# Substitutions in a minibinder against phosphocarrier protein HPr

The target is the phosphocarrier protein HPr from Thermoproteota, possibly a single domain of the full protein.

Target sequence: MARKRTAVKLMNELGLSGRAASLFVETARKFKSHIIVQKDGEKADAKNLHKVLSLHAECGHTIVITAEGPDAEEAVSELVSLVKNRFGEMKKFRM

The starting minibinder, 75 residues long: SLEAELREYRRRIAALARRFPGHPRKLLRLRFAAIFLDSVPPHRGIARRRGLSAEEYARRVMADYYDWVLEEEQQ

A model of the two together, with the target as the first chain:
């Protein structure tokens, strides 16, 4: 069973909230691995939107993504990529 | 009021869910929108730090959810 842990900084306007948090959770649910997202020691099951929203992880905050399971590396890689691409918000700017 | 706007968003979510009974991804996204709306009152700090009222914050995020739900499947 593989395990992968990576830290990444939130750079999108609303952080890990709203549609971005939902897309993060939707993406995490694609993988078999158990996935934890952390901010300042607070842990959340990455497949549970309510828990993810309760982190209050905002723009500029660093989150740590840990996955454990058969697809752990791919899960972390895809989630980190999503964060680094700002959840696609730069291409779908709306006001 | 925030309460009135949140109530209206929940009504619209329910109406949209009835329009897409065979679309599990759209229904999941609508469930996510409802969970987000429940988070708005206790997490007003996010809106405040951005200079937004809770109403403006909810409005902006719900517009994103509607676009996401109404998107073509491969978009």

The site combines helical target residues, including R19, S22, L23, V25, E26, R29, L49, H50 and L53, with loops bearing E13, L14, S17, G18, H56 and E58. The binder meets it with its second and third helices.

Nothing here is assayed: all structures and effects on binding are a model's predictions. Each design is made from and compared with the best so far, called the template, and its substitutions carry forward only if it does better.

## Design 1: H43R

What happens when arginine replaces histidine in the binder's second helix?

Result: With H43R, computed binding stays about the same, and the template stands. Binder H43 lies against target H56 and hydrogen-bonds to it. Arginine loses that bond but touches both H56 and L53 of the target, apparently an even trade.

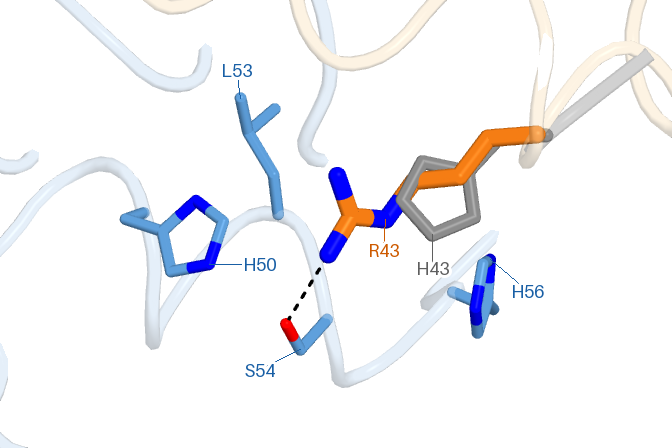
H43R, with the old side chain in gray, the new in orange, and target H50, L53, S54 and H56 in blue. In every panel, a dashed line is a polar contact in that particular model; the discussion ignores those that don't recur across predictions.

## Design 2: P42E+H43R

What if that arginine comes with a glutamate in place of the neighboring proline?

Result: P42E+H43R is predicted to improve binding and becomes the template. Binder R43 now hydrogen-bonds to target S17 and the backbone of L53, while binder E42 only grazes target H56. Since H43R alone is neutral, P42E makes the difference in this pairing, perhaps because removing proline lets the helix position the arginine better.

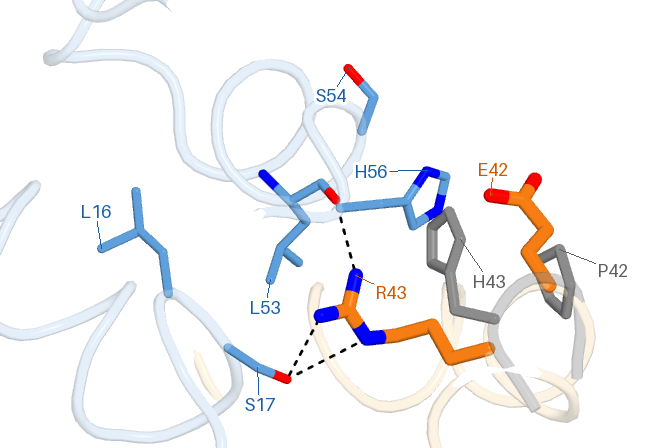
P42E+H43R beside target L16, S17, L53 and H56.

## Design 3: I46G+Y65F

How does the binder respond to glycine in its second helix and phenylalanine in its third?

Result: Computed binding goes down sharply with I46G+Y65F. Glycine gives up the packing of binder I46 against target H56 and E58. Binder F65 still covers target G18, R19 and S22, but without tyrosine's hydroxyl it cannot hydrogen-bond to S22 or the G18 backbone. Either loss could be responsible.

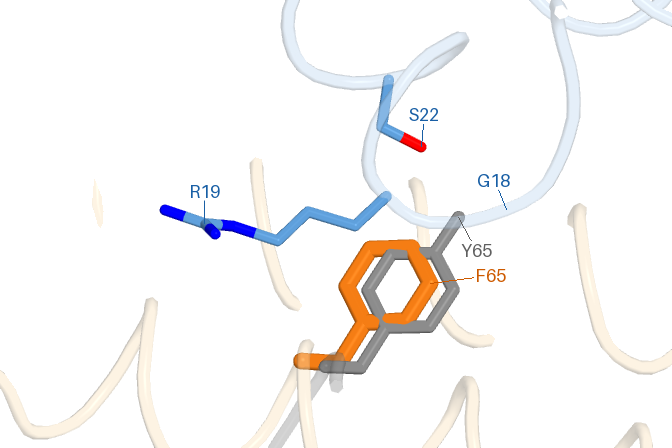
Y65F with target G18, R19 and S22.

## Design 4: F32I+F36K

What follows when two phenylalanines of the second helix become isoleucine and lysine?

Result: F32I+F36K is predicted to impair binding severely, leaving no reliable model of the complex. In the template, binder F32 spans target S22, V25, E26, R29 and L49, and binder F36 rests on target G18. Isoleucine may cover too little surface, or lysine may bury an unpaired charge.

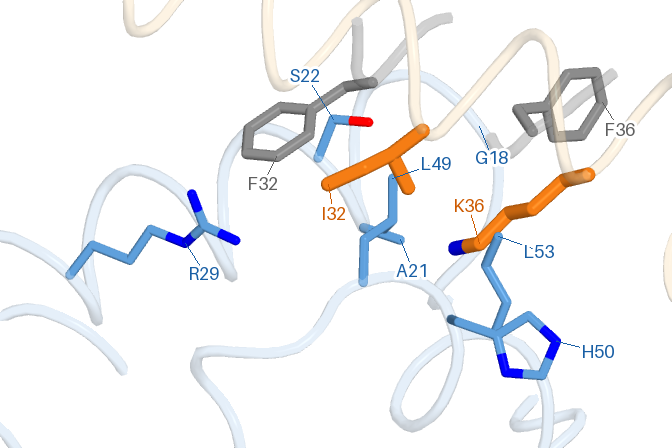
F32I+F36K overlaid on the template's pose, near target G18, S22, R29 and L49.

## Design 5: W68R

What does arginine do in place of the third helix's tryptophan?

Result: W68R sends computed binding far down, and the binder's placement becomes uncertain. Binder W68 lies across target R19, S22, L23 and E26. A flexible, charged side chain probably cannot reproduce the packing of that broad, flat ring.

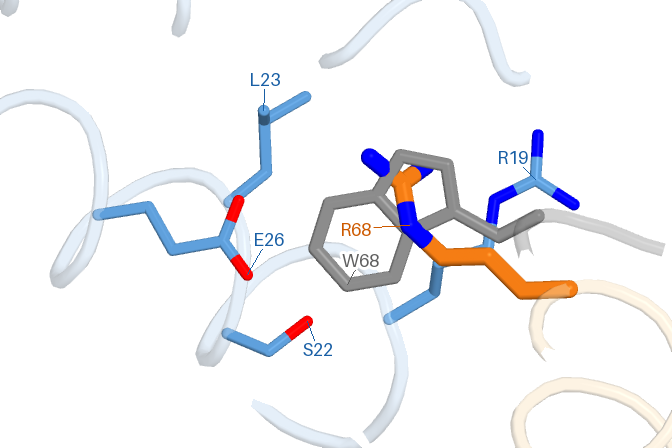
W68R with target R19, S22, L23 and E26.

## Design 6: D64P+Y65F

How does Y65F fare with a proline next to it?

Result: Computed binding goes down with D64P+Y65F. The hydrogen bonds of binder Y65 vanish again, and binder position 64 loses its salt bridge to target K92 while still touching target R19. Proline may also strain the third helix, so the cost cannot be assigned to one substitution.

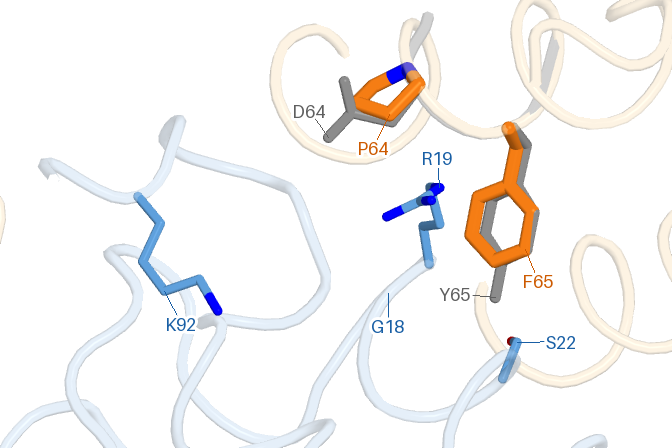
D64P+Y65F near target G18, R19, S22 and K92.

## Design 7: L28F+D64V

What about a larger side chain at binder position 28 and a nonpolar one at 64?

Result: A large drop in computed binding follows L28F+D64V, with no dependable pose to inspect. In the template, binder L28 only brushes target R29, while binder D64 pairs with target K92. Valine cannot make that salt bridge, and phenylalanine might crowd the edge of the interface.

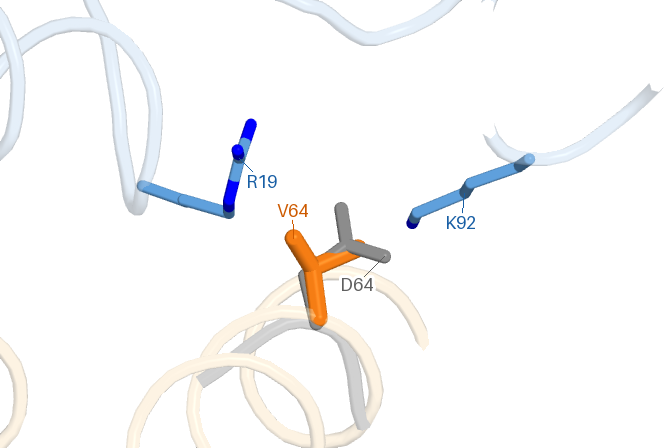
D64V superimposed on the template's pose, with target R19 and K92.

## Design 8: I35E

What is the effect of a negative charge at position 35 in the binder's second helix?

Result: I35E is predicted to impair binding. Binder I35 sits against target L49 and H50, whereas glutamate keeps only L49. A carboxylate is costly to pull out of water, which probably makes it a poor neighbor for leucine.

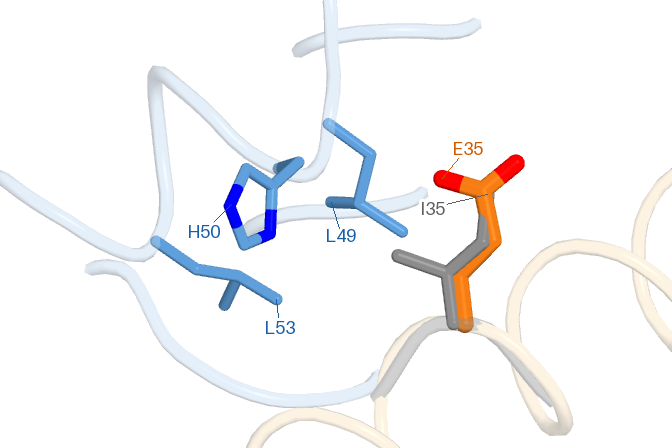
I35E beside target L49, H50 and L53.

## Design 9: F36S

What if binder F36 shrinks to serine?

Result: Computed binding goes up, and F36S joins the template. The phenylalanine presses on target G18, while serine only skims target G18, S22, L49 and L53. Elsewhere, target R19 gains a salt bridge to binder D64 and a backbone hydrogen bond to binder Y65. Less bulk plausibly lets the third helix seat better, which would also fit the poor showing of the design with a long lysine here.

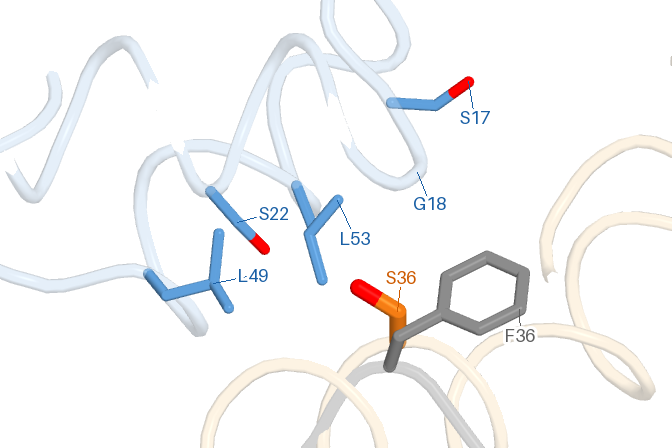
F36S among target S17, G18, S22, L49 and L53.

## Design 10: Q74R

What does an arginine do in the binder's C-terminal tail?

Result: Q74R is predicted to impair binding greatly. Neither side chain holds a contact with the target, yet binder F32 leaves target E26, and the newly gained bonds to target R19 disappear. The contacts do not explain how the tail causes this.

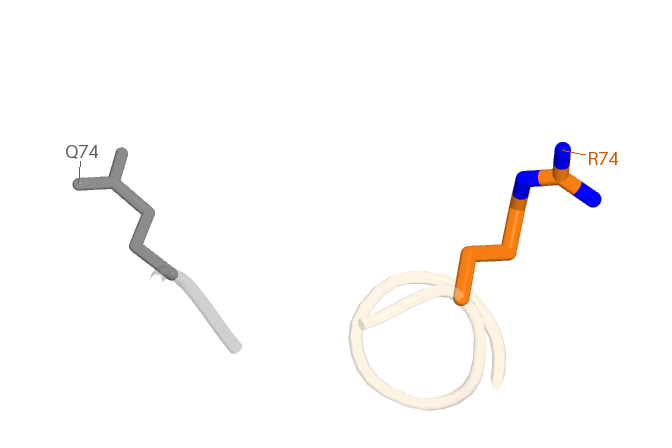
Q74R, with the old binder laid onto the new pose and no target residue near enough to draw.

## Design 11: V40L

How about lengthening a valine of the second helix to leucine?

Result: With V40L, computed binding goes down steeply. Binder position 40 has no stable target contact before or after, but the salt bridge and backbone hydrogen bond to target R19 are lost. Leucine may shift the binder's internal packing.

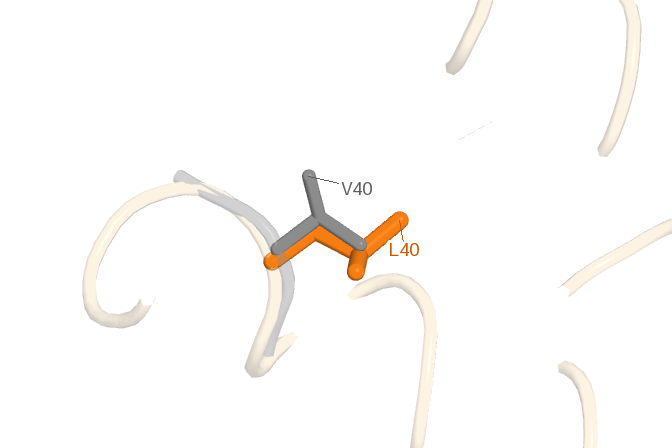
V40L, with no target residue close enough to show.

## Design 12: L28S+R49M

What comes of placing serine and methionine toward opposite ends of the second helix?

Result: L28S+R49M brings computed binding far down. Methionine removes the salt bridge from binder R49 to target E58, and serine drops a light touch on target R29. The salt bridge and hydrogen bond to target R19 go too. Lost charge pairing is a plausible cause, though neither substitution is tested alone.

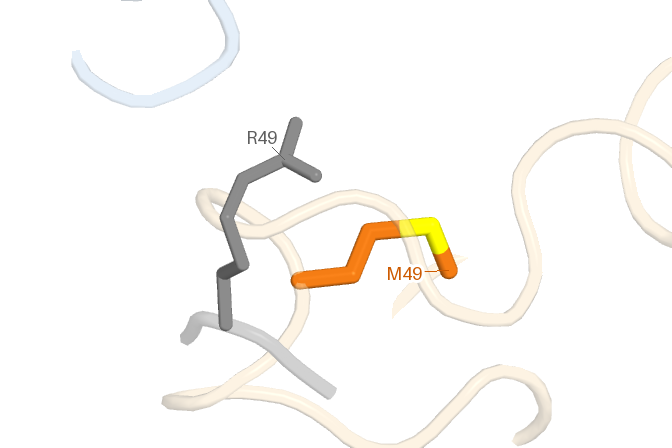
R49M, with the old binder placed on the new pose and no target residue in range.

## Design 13: R29N+W68R

What if the binder gives up an arginine at 29 while gaining one at 68?

Result: R29N+W68R is predicted to impair binding heavily, and no trustworthy pose emerges. Asparagine lacks the charge that pairs binder R29 with target E26, and the tryptophan ring is gone. W68R alone is already very damaging, so this says little about R29N.

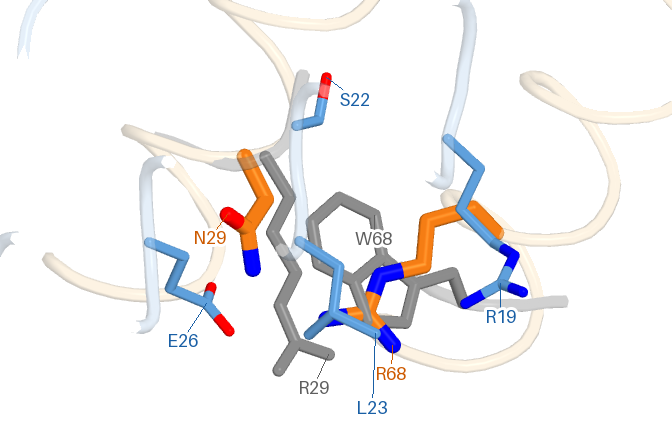
R29N+W68R laid onto the template's pose, with target R19, S22, L23 and E26.

## Design 14: R50N

How does asparagine compare with arginine at position 50, late in the binder's second helix?

Result: Computed binding goes down by a wide margin with R50N. Binder R50 lightly touches target E13 and E58; asparagine settles against target L14 instead. Some hydrogen bonds appear elsewhere, but the polar links to target R19 break. A positive charge may matter near these glutamates even without close contact.

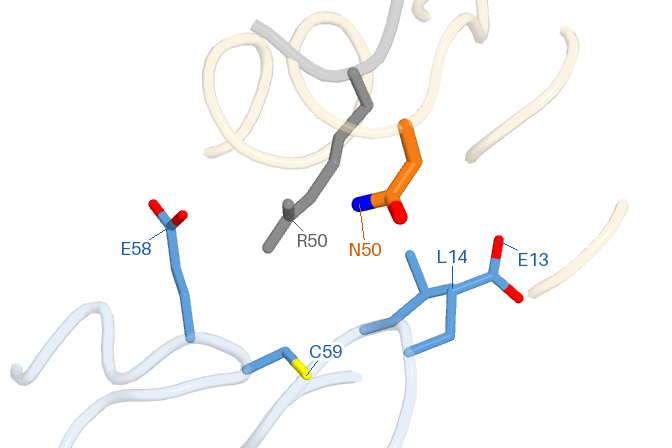
R50N near target E13, L14, E58 and C59.

## Design 15: E5F+H23S

What happens with phenylalanine in the binder's first helix and serine in the following loop?

Result: E5F+H23S is predicted to improve binding, and both substitutions enter the template. Neither position makes lasting contact with the target, so the interface offers no explanation. One or both may stabilize the binder's own fold.

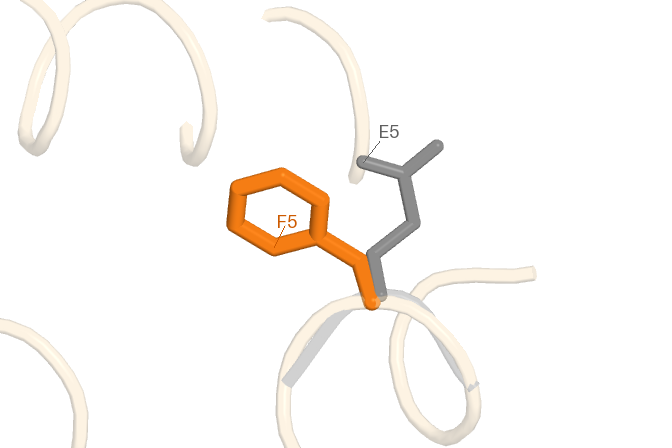
E5F, with no target residue near enough to appear.

## Design 16: Y9I+F32L

What if aromatic residues in the first and second helices turn aliphatic?

Result: Y9I+F32L drives computed binding sharply down. Binder L32 keeps target S22 and L49 but loses V25, E26 and R29, suggesting that leucine is too small for this patch. Binder position 9 has no regular target contact, although it could contribute through the fold.

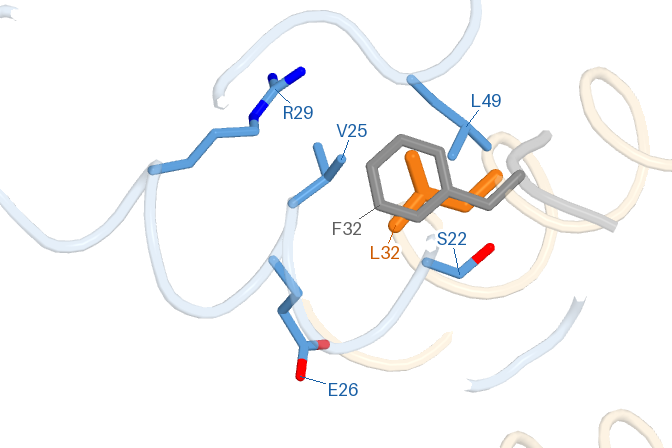
F32L with target S22, V25, E26, R29 and L49.

## Design 17: R29L

What does changing binder R29 alone, this time to leucine, reveal?

Result: R29L is predicted to impair binding severely, and the complex cannot be modelled with confidence. Leucine cannot form the arginine's salt bridge to target E26. With nothing else changed, that charge pair looks like an anchor.

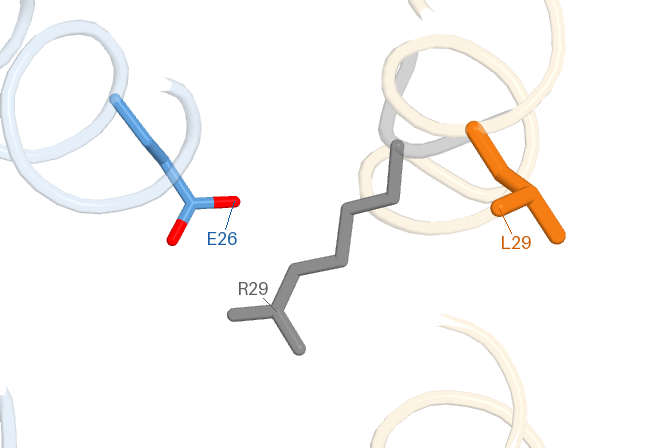
R29L overlaid on the template's pose, beside target E26.

## Design 18: F32Y+W68K

How do an added hydroxyl at binder position 32 and a lysine at 68 work out?

Result: Computed binding goes far down for F32Y+W68K, and the pose is uncertain. Lysine, like arginine, lacks the ring that covers target R19, S22, L23 and E26. That could account for the whole loss, leaving the effect of tyrosine unresolved.

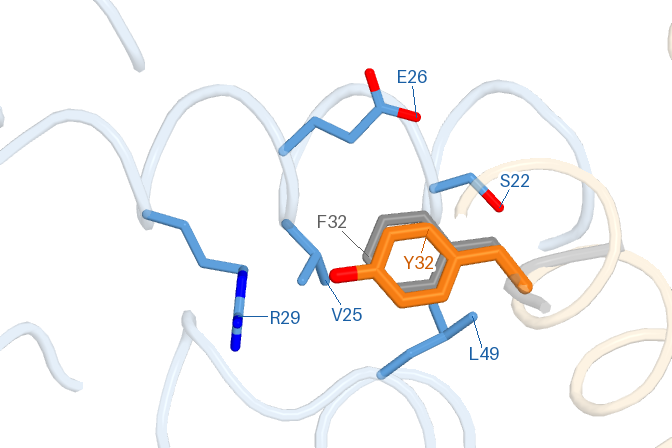
F32Y among target S22, V25, E26, R29 and L49.

## Design 19: I35R+I46V

What if two isoleucines of the second helix become arginine and valine?

Result: I35R+I46V is predicted to impair binding greatly. Binder R35 still meets target L49 and H50, and binder V46 still meets target E58, but binder D64 loses its salt bridge to target R19. These modest changes do not readily explain so large a drop.

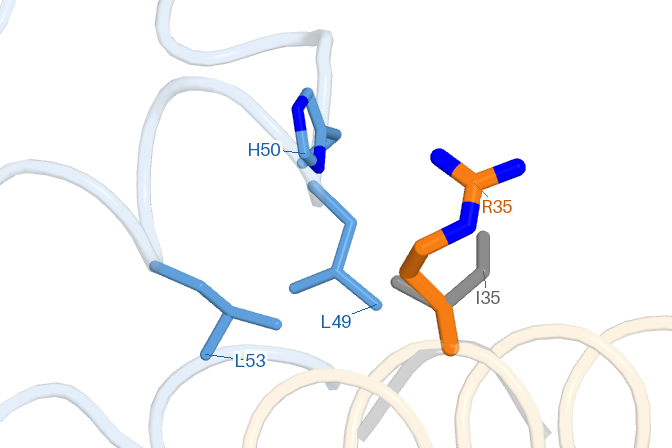
I35R beside target L49, H50 and L53.

## The template with E5F+H23S+F36S+P42E+H43R

Design 15 is the best overall, with a confidently modelled interface and computed binding far above that of the start.

Its sequence: SLEAFLREYRRRIAALARRFPGSPRKLLRLRFAAISLDSVPERRGIARRRGLSAEEYARRVMADYYDWVLEEEQQ

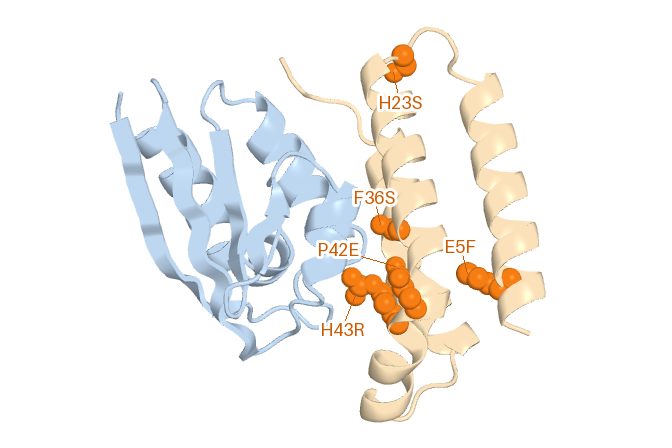
The whole final complex, with the target in pale blue, the binder in pale orange and the substituted side chains as orange spheres.

What does this target want from a binder? The predictions favor an aromatic center around target S22: binder F32 reaching across to target L49, binder W68 covering target L23 and E26, and binder Y65 offering hydrogen bonds to target S22 and the backbone of G18 and R19. Of these, only W68 is tested alone. Nearby, they favor nonpolar isoleucine at binder position 35 and a small residue at 36.

Around that center, the predictions favor complementary charges: binder R29 with target E26, binder R49 with target E58, binder R50 and R60 near target E13, and binder D64 with target R19. Binder I46 adds packing against target E58, and binder R43, with glutamate replacing the proline before it, bonds to the backbone of target L53.

The predictions argue against trading the central rings for aliphatic or charged side chains, putting a charge at binder position 35, or neutralizing the surrounding charges. Positions outside the interface also need checking, since substitutions there move computed binding in both directions.